# Side-chain recognition at the surface of a Streptomyces I36 protein

The target was a Streptomyces protein of peptidase inhibitor family I36, possibly a single domain of it. Its site comprised strands and loops rich in aromatic residues, together with a hydrophobic helical stretch near the N-terminus.

Target sequence: MSMSTVLRKAGALAVAITAAITLGTSQAQATTAAGTVHGCPSGAFCIYPENAEWNNDVPSHIYWEGMYNLVDQYGHHYLLNNQTDGWVVDICRKYNGVDCPWYMVQGASWSLDLTEINSVVLRPRW

The starting design was a 64-residue minibinder with three helices: MLSEVEQYMEAFEELIEQGELSDDQIDEFKRSASMLKAHLDGDEDFDVSESSILLQFEALAASL

The predicted pose of the binder on its target:
């Protein structure tokens, strides 16, 4: 299904959405050193220390594909999904990737209270 | 004028009615819509910005 066909079926508002998507995806997280963003390597998901914003571009944790139980993560942390190939991160309330109401798309950066979050899952999008 | 997020909500609801989304895309829409609802309701456990939620819808739109 072409984008033009989608826009006609969804109405004129979808035209503006398509243009915004293009501009939004060009938002330069100015890549430094081959796709590193805020010190998070290309292909990784990163967590930053509590209440430290980007912590001078130094993540406290760098994760690569898989499930990870979080330990002693309280309060607000910056999170960055710098994975490639459209990979996502499930944000899970229980250990072992259980009860995951939210997920981060590729390129997302959040400030999130991790007190109630106990695991993350780095996985292919679909 | 509706906000960008509201525009995405309306557009994707229309596409679902037309049968133009795969099951995986519908699941992503429902999860992203749930995140938006949590944000609008002021859920203290999910205080991510509206611009971050907009990125969720932008990623879904790019999959079309």
């Amino acid at each position: 299904m072409s984008m033009s066909t989608v826009l006609r079926k969804a109405g004129a508002l979808a035209v503006a959405i398509t243009a915004a998507i293009t501009l939004g995806t060009s938002q330069a997280q100015a890549t430094t050193a081959a796709g590193t963003v805020h010190g998070c390597p290309s292909g990784a998901f990163c967590i930053y220390p509590e209440n430290a914003e980007w912590n001078n571009d130094v993540p406290s944790h760098i994760y690569w594909e898989g499930m990870y139980n979080l330990v002693d993560q309280y309060g607000h942390h910056y999170l960055l999904n710098n994975q490639t190939d459209g990979w996502v991160v499930d944000i899970c309330r229980k250990y072992n990737g259980v009860d995951c109401p939210w997920y981060m798309v590729q390129g997302a950066s959040w400030s999130l209270d991790l007190t109630e979050i106990n695991s993350v899952v780095l996985r292919p999008r679909w | 004028m509706l906000s960008e997020v509201e525009q995405y909500m309306e557009a994707f609801e229309e596409l679902i009615e037309q049968g133009e989304l795969s099951d995986d895309q519908i699941d992503e829409f429902k999860r992203s819509a749930s995140m938006l609802k949590a944000h609008l309701d002021g859920d203290e456990d999910f205080d991510v910005s509206e611009s971050s939620i907009l990125l969720q819808f932008e990623a879904l739109a790019a999959s079309l």

All structures and binding effects were computed, and none was measured. Each mutant was made from, and compared with, the best design so far.

## The binder's second and third helices

With S to A at position 52, in the third helix, the modelled interface improved. Serine had hydrogen-bonded to the backbone of target S109, whereas alanine only grazed target W110, and the binder settled differently. The hydrogen bond was evidently dispensable, and alanine's preference for helices may have contributed. This mutant became the best design so far.

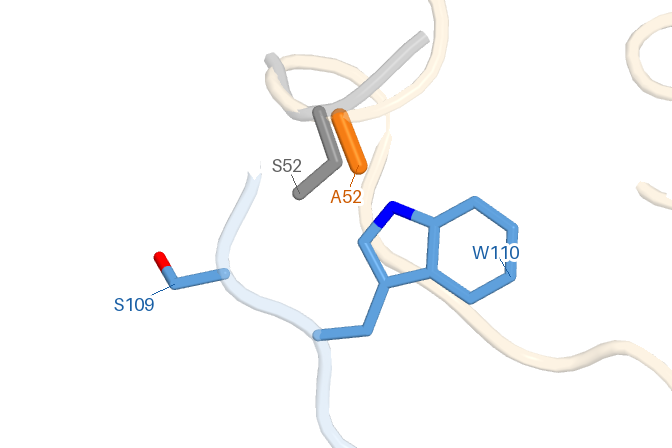
S to A at position 52 beside target S109 and W110, with the old side chain gray, the new one orange and target residues blue. Only one of the repeated predictions is pictured each time, with dashes for its possible hydrogen bonds; the discussion ignores those that don't recur across predictions.

H to Q at position 39, in the second helix, had a negative predicted effect. Neither side chain kept in contact with the target, and binder M35 gained a contact with target Y103, so the contacts did not explain the decline.

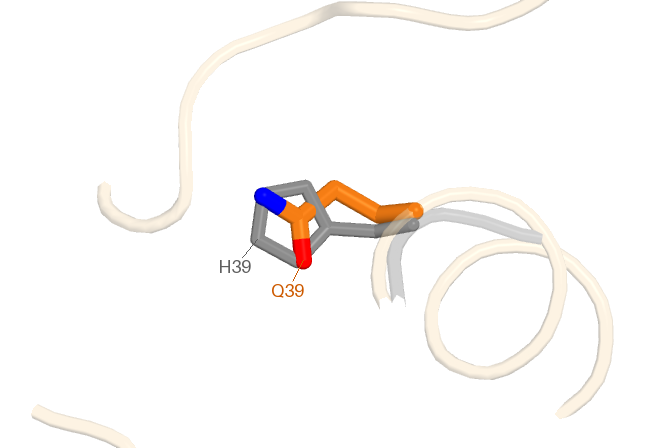
H to Q at position 39, with the old binder overlaid on the new pose and no target residue near enough to draw.

## Around target R125 and W126

The mutant with E to W at position 28, in the second helix, was predicted to bind much worse. Glutamate had lain against target Y103, R125 and W126, forming a salt bridge with R125. Tryptophan touched these residues and target R123, but could not pair with a charge. The binder moved, losing its Q25 contact with target W126 and its D47 hydrogen bond to target H76. Lost charge and added bulk probably both mattered.

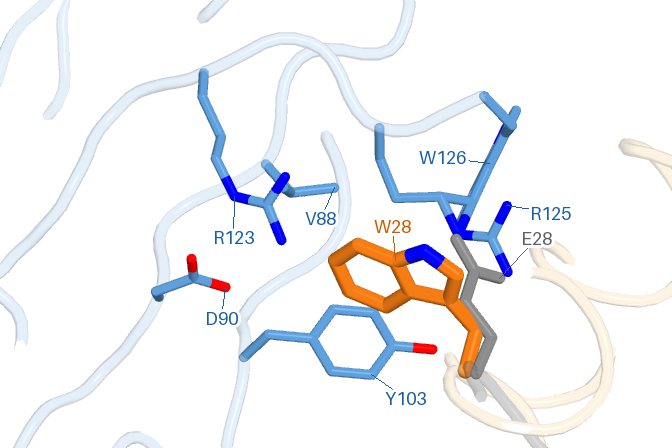
E to W at position 28 among target V88, D90, Y103, R123, R125 and W126.

A to L at position 59, in the third helix, was expected to hurt. Both residues touched target V105 and hydrogen-bonded through their backbone to target R125. Leucine thus added bulk without finding a new partner, suggesting that alanine already suited the available space.

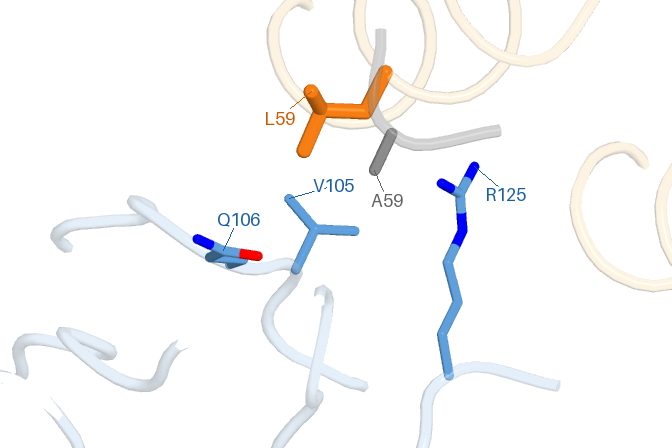
A to L at position 59 near target V105, Q106 and R125.

After D to I at position 24, in the second helix, the modelled interface deteriorated sharply. Isoleucine rested against target W126 as aspartate had, but the binder repositioned. Its S63 gained a hydrogen bond to target R125, while L15, Q25 and N-terminally directed packing against target A10 and W126 gave way, as did the hydrogen bond from binder Q56 to target V105. A hydrophobic side chain beside an aromatic ring apparently could not make up for the altered placement.

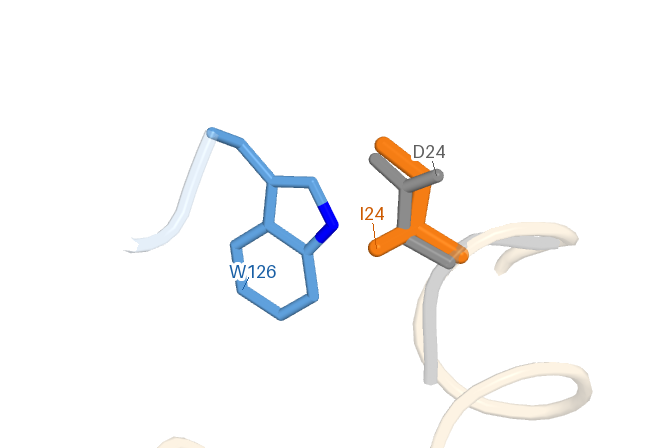
D to I at position 24 beside target W126, with the old binder overlaid on the new pose.

## The binder's loop and first helix

For D to S at position 47, in the loop after the second helix, the predicted effect was strongly negative. Aspartate had both hydrogen-bonded to target H76 and nestled against it. Serine kept the bond and added another to the backbone of target S111, but lost the packing. The binder shifted, and its L15 left target A10. Aspartate's shape or charge seemed more valuable than an extra hydrogen bond.

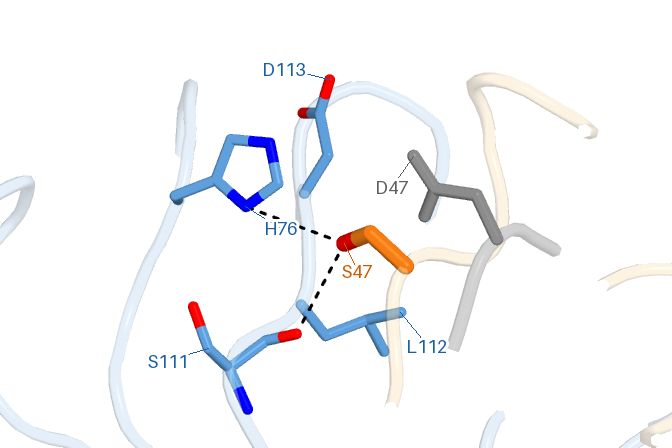
D to S at position 47 near target H76, S111, L112 and D113.

E to S at position 44, in the same loop, left predicted binding essentially unchanged. Neither residue engaged the target consistently, which fitted a tolerant position outside the interface.

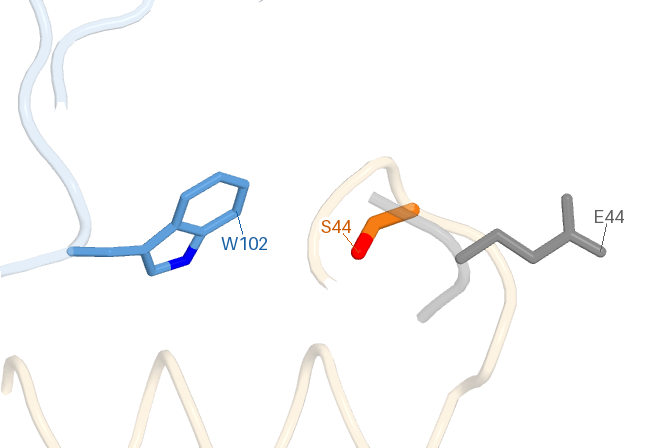
E to S at position 44, shown with target W102.

L to E at position 15, in the first helix, was expected to hurt considerably. Leucine had by then been resting against A10 in the target's helical stretch, and glutamate found no lasting partner. The binder moved, and its Q56 lost hold of target V105. A carboxylate was probably a poor match for this nonpolar surface.

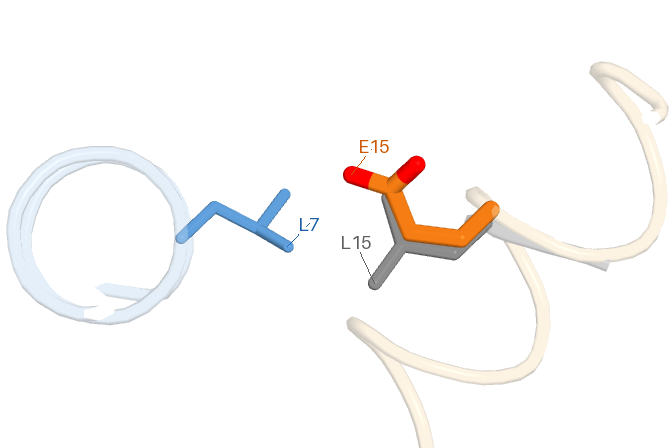
L to E at position 15 near target L7, with the old binder overlaid on the new pose.

## Around target V105 and W102

With L to S at position 55, in the third helix, the design was predicted to bind far worse. Leucine had covered target V105 and A108, and the short, polar serine maintained neither contact. A new contact between binder D45 and target E116 apparently did not compensate for the lost hydrophobic packing.

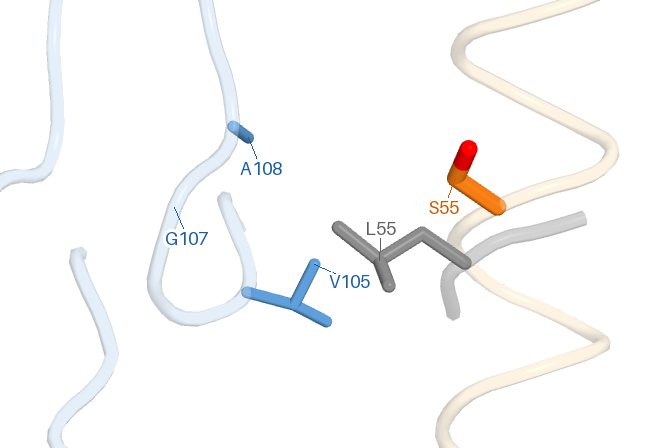
L to S at position 55 facing target V105, G107 and A108.

Next door, Q to N at position 56 had a positive predicted effect. Glutamine had hydrogen-bonded to the backbones of target Y103 and V105. Asparagine kept the Y103 bond and still lay against V105, while binder V48 gained contact with target L112. The shorter amide may have allowed a closer fit. The mutation was carried forward alongside A52 in the best design so far.

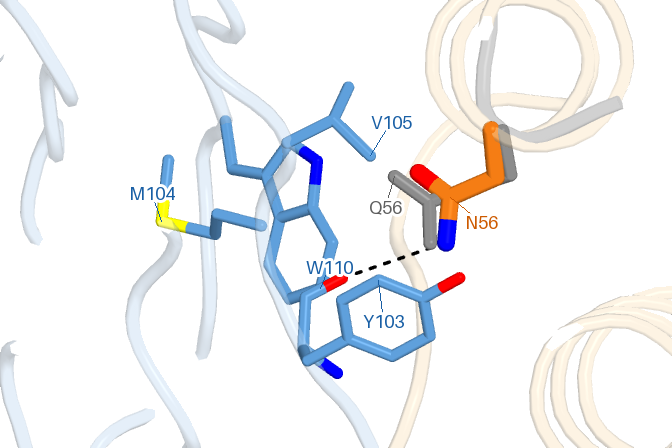
Q to N at position 56 among target Y103, M104, V105 and W110.

D to S at position 45, in the loop, made little difference to the modelled interface. Both side chains merely brushed target W102, L112, D113 and E116, so there was probably little to lose.

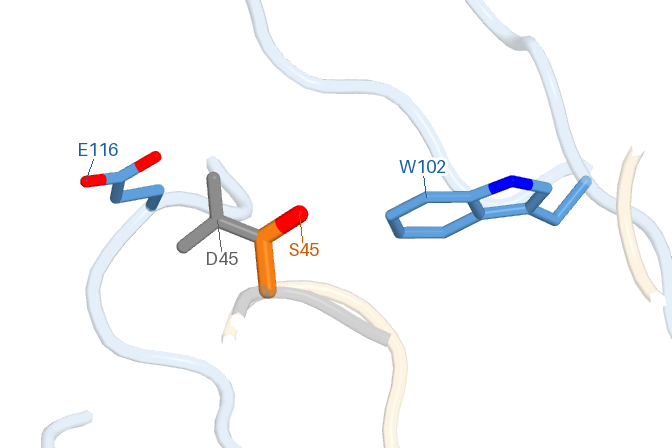
D to S at position 45 near target W102 and E116.

## The binder's C-terminal region and second helix

The modelled interface deteriorated greatly with S to M at position 63, at the end of the third helix. Serine had sat against target W126, and methionine touched target R125 as well. The longer side chain may have crowded this corner, although the contacts alone did not account for so large a decline.

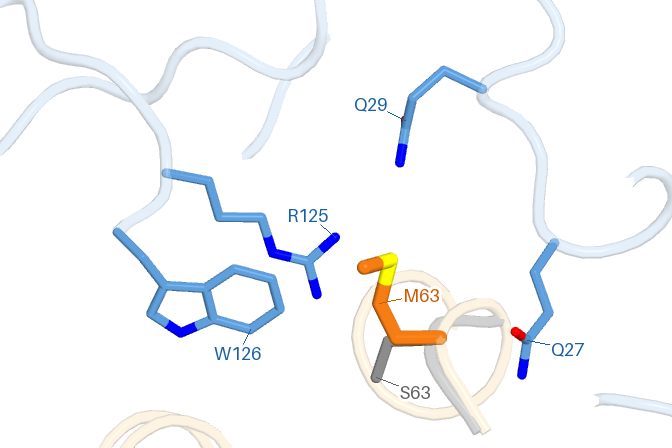
S to M at position 63 near target Q27, Q29, R125 and W126, with the old binder overlaid on the new pose.

The mutant with R to K at position 31, in the second helix, was predicted to bind about as well. Arginine had formed a salt bridge with target D90 and a hydrogen bond to the backbone of target C100. Lysine lost both as the binder readjusted, but stayed against target Y103 and near the similarly charged target R123. The lost polar interactions seemed to matter less than their appearance suggested.

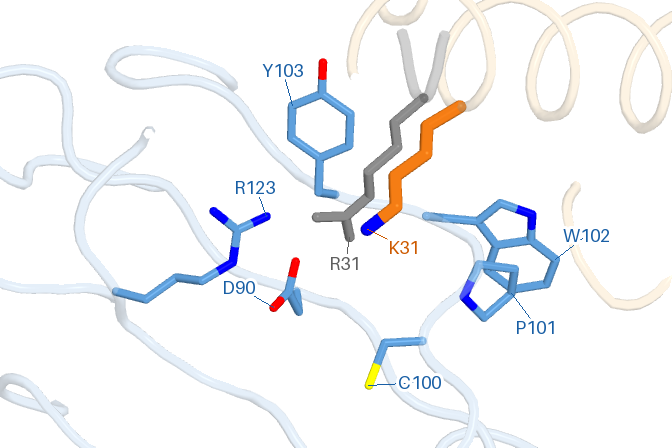
R to K at position 31 among target D90, C100, P101, W102, Y103 and R123.

A to K at position 62, in the third helix, had a neutral predicted effect. Alanine had only skimmed target I17 and I21, and lysine made no persistent contact, consistent with a position at the rim.

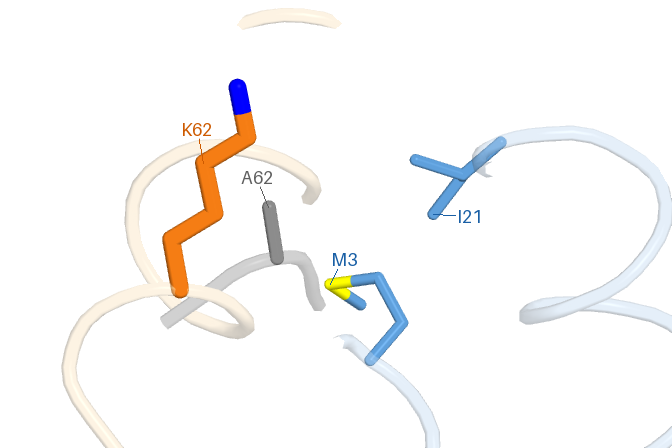
A to K at position 62, shown with target M3 and I21.

At the C-terminus, L to K at position 64 was expected to hurt. Neither residue held on to the target, yet the binder changed position. No direct contact explained the result.

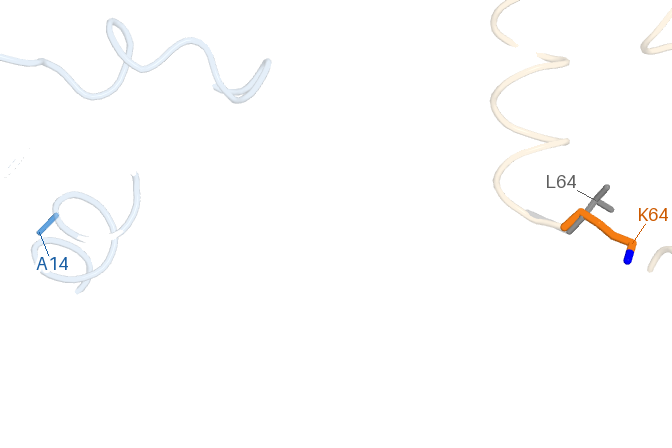
L to K at position 64, shown with target A14.

E to S at position 28 gave a design predicted to bind worse. Serine still touched target W126, and its backbone hydrogen-bonded to target Y103, but the salt bridge with target R125 was gone. Binder M35 and N56 gained contact with Y103, and binder L60 with W126, while binder V48, L55 and A59 lost links to target L112, V105 and R125, respectively. Since both small and large neutral replacements had fared worse, glutamate's charge probably mattered.

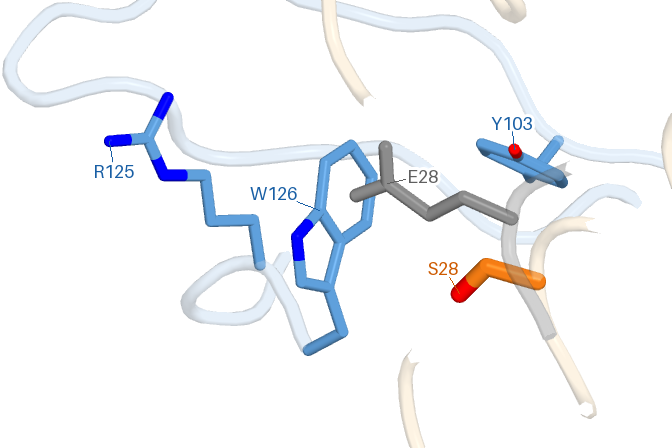
E to S at position 28 facing target Y103, R125 and W126.

Predicted binding hardly moved with E to R at position 58, in the third helix. Glutamate had touched target I21 in the starting design but no longer did, and arginine also stayed clear, which probably explained why the charge reversal was tolerated.

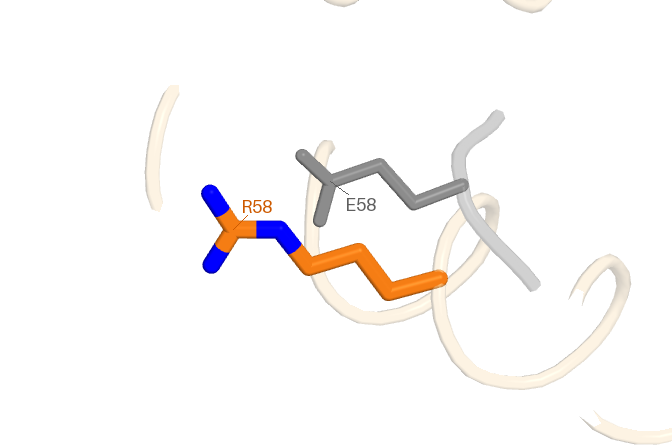
E to R at position 58, with no target residue near enough to draw.

For S to Y at position 32, in the second helix, the predicted effect was severely negative. Serine had hydrogen-bonded to target Y103. With tyrosine, the binder could not be placed reliably, so its new contacts were uncertain. A large ring may simply have lacked room.

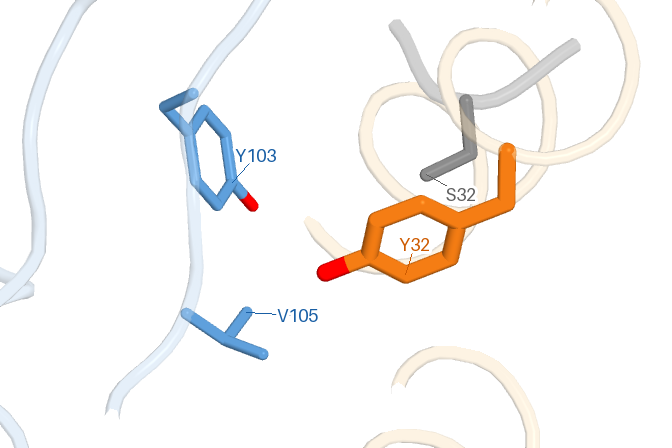
S to Y at position 32 near target Y103 and V105.

## The whole interface

The best design overall combined S to A at position 52 with Q to N at position 56. It was predicted to bind far better than the starting design, and its interface was modelled with confidence.

Final sequence: MLSEVEQYMEAFEELIEQGELSDDQIDEFKRSASMLKAHLDGDEDFDVSESAILLNFEALAASL

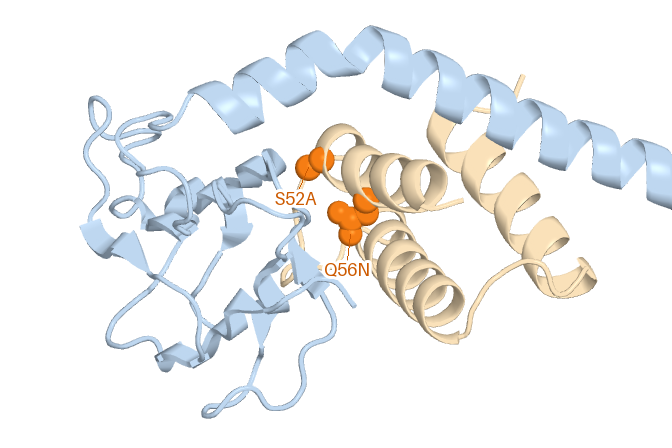
The final complex, with the target pale blue, the binder pale orange and the side chains that differ from the start as orange spheres.

The predictions favored hydrophobic binder residues over the target's nonpolar patches: L55 against V105 and A108, and L15 against A10. Binder M35, F46 and V48 covered the target's W102 and W110 region, though they were never varied. Among polar binder residues, the predictions favored E28 opposite target R125, D47 against H76, D24 beside W126 and the short amide of N56 at the Y103 backbone.

Small side chains were preferred at binder positions 32, 52, 59 and 63, while positions 31, 44, 45, 58 and 62 tolerated the substitutions tried. The predictions argued against enlarging the residues at 32, 59 and 63, making 15 or 55 polar, and removing the acids at 24, 28 and 47. They also favored keeping binder H39 and L64, for reasons the contacts did not reveal.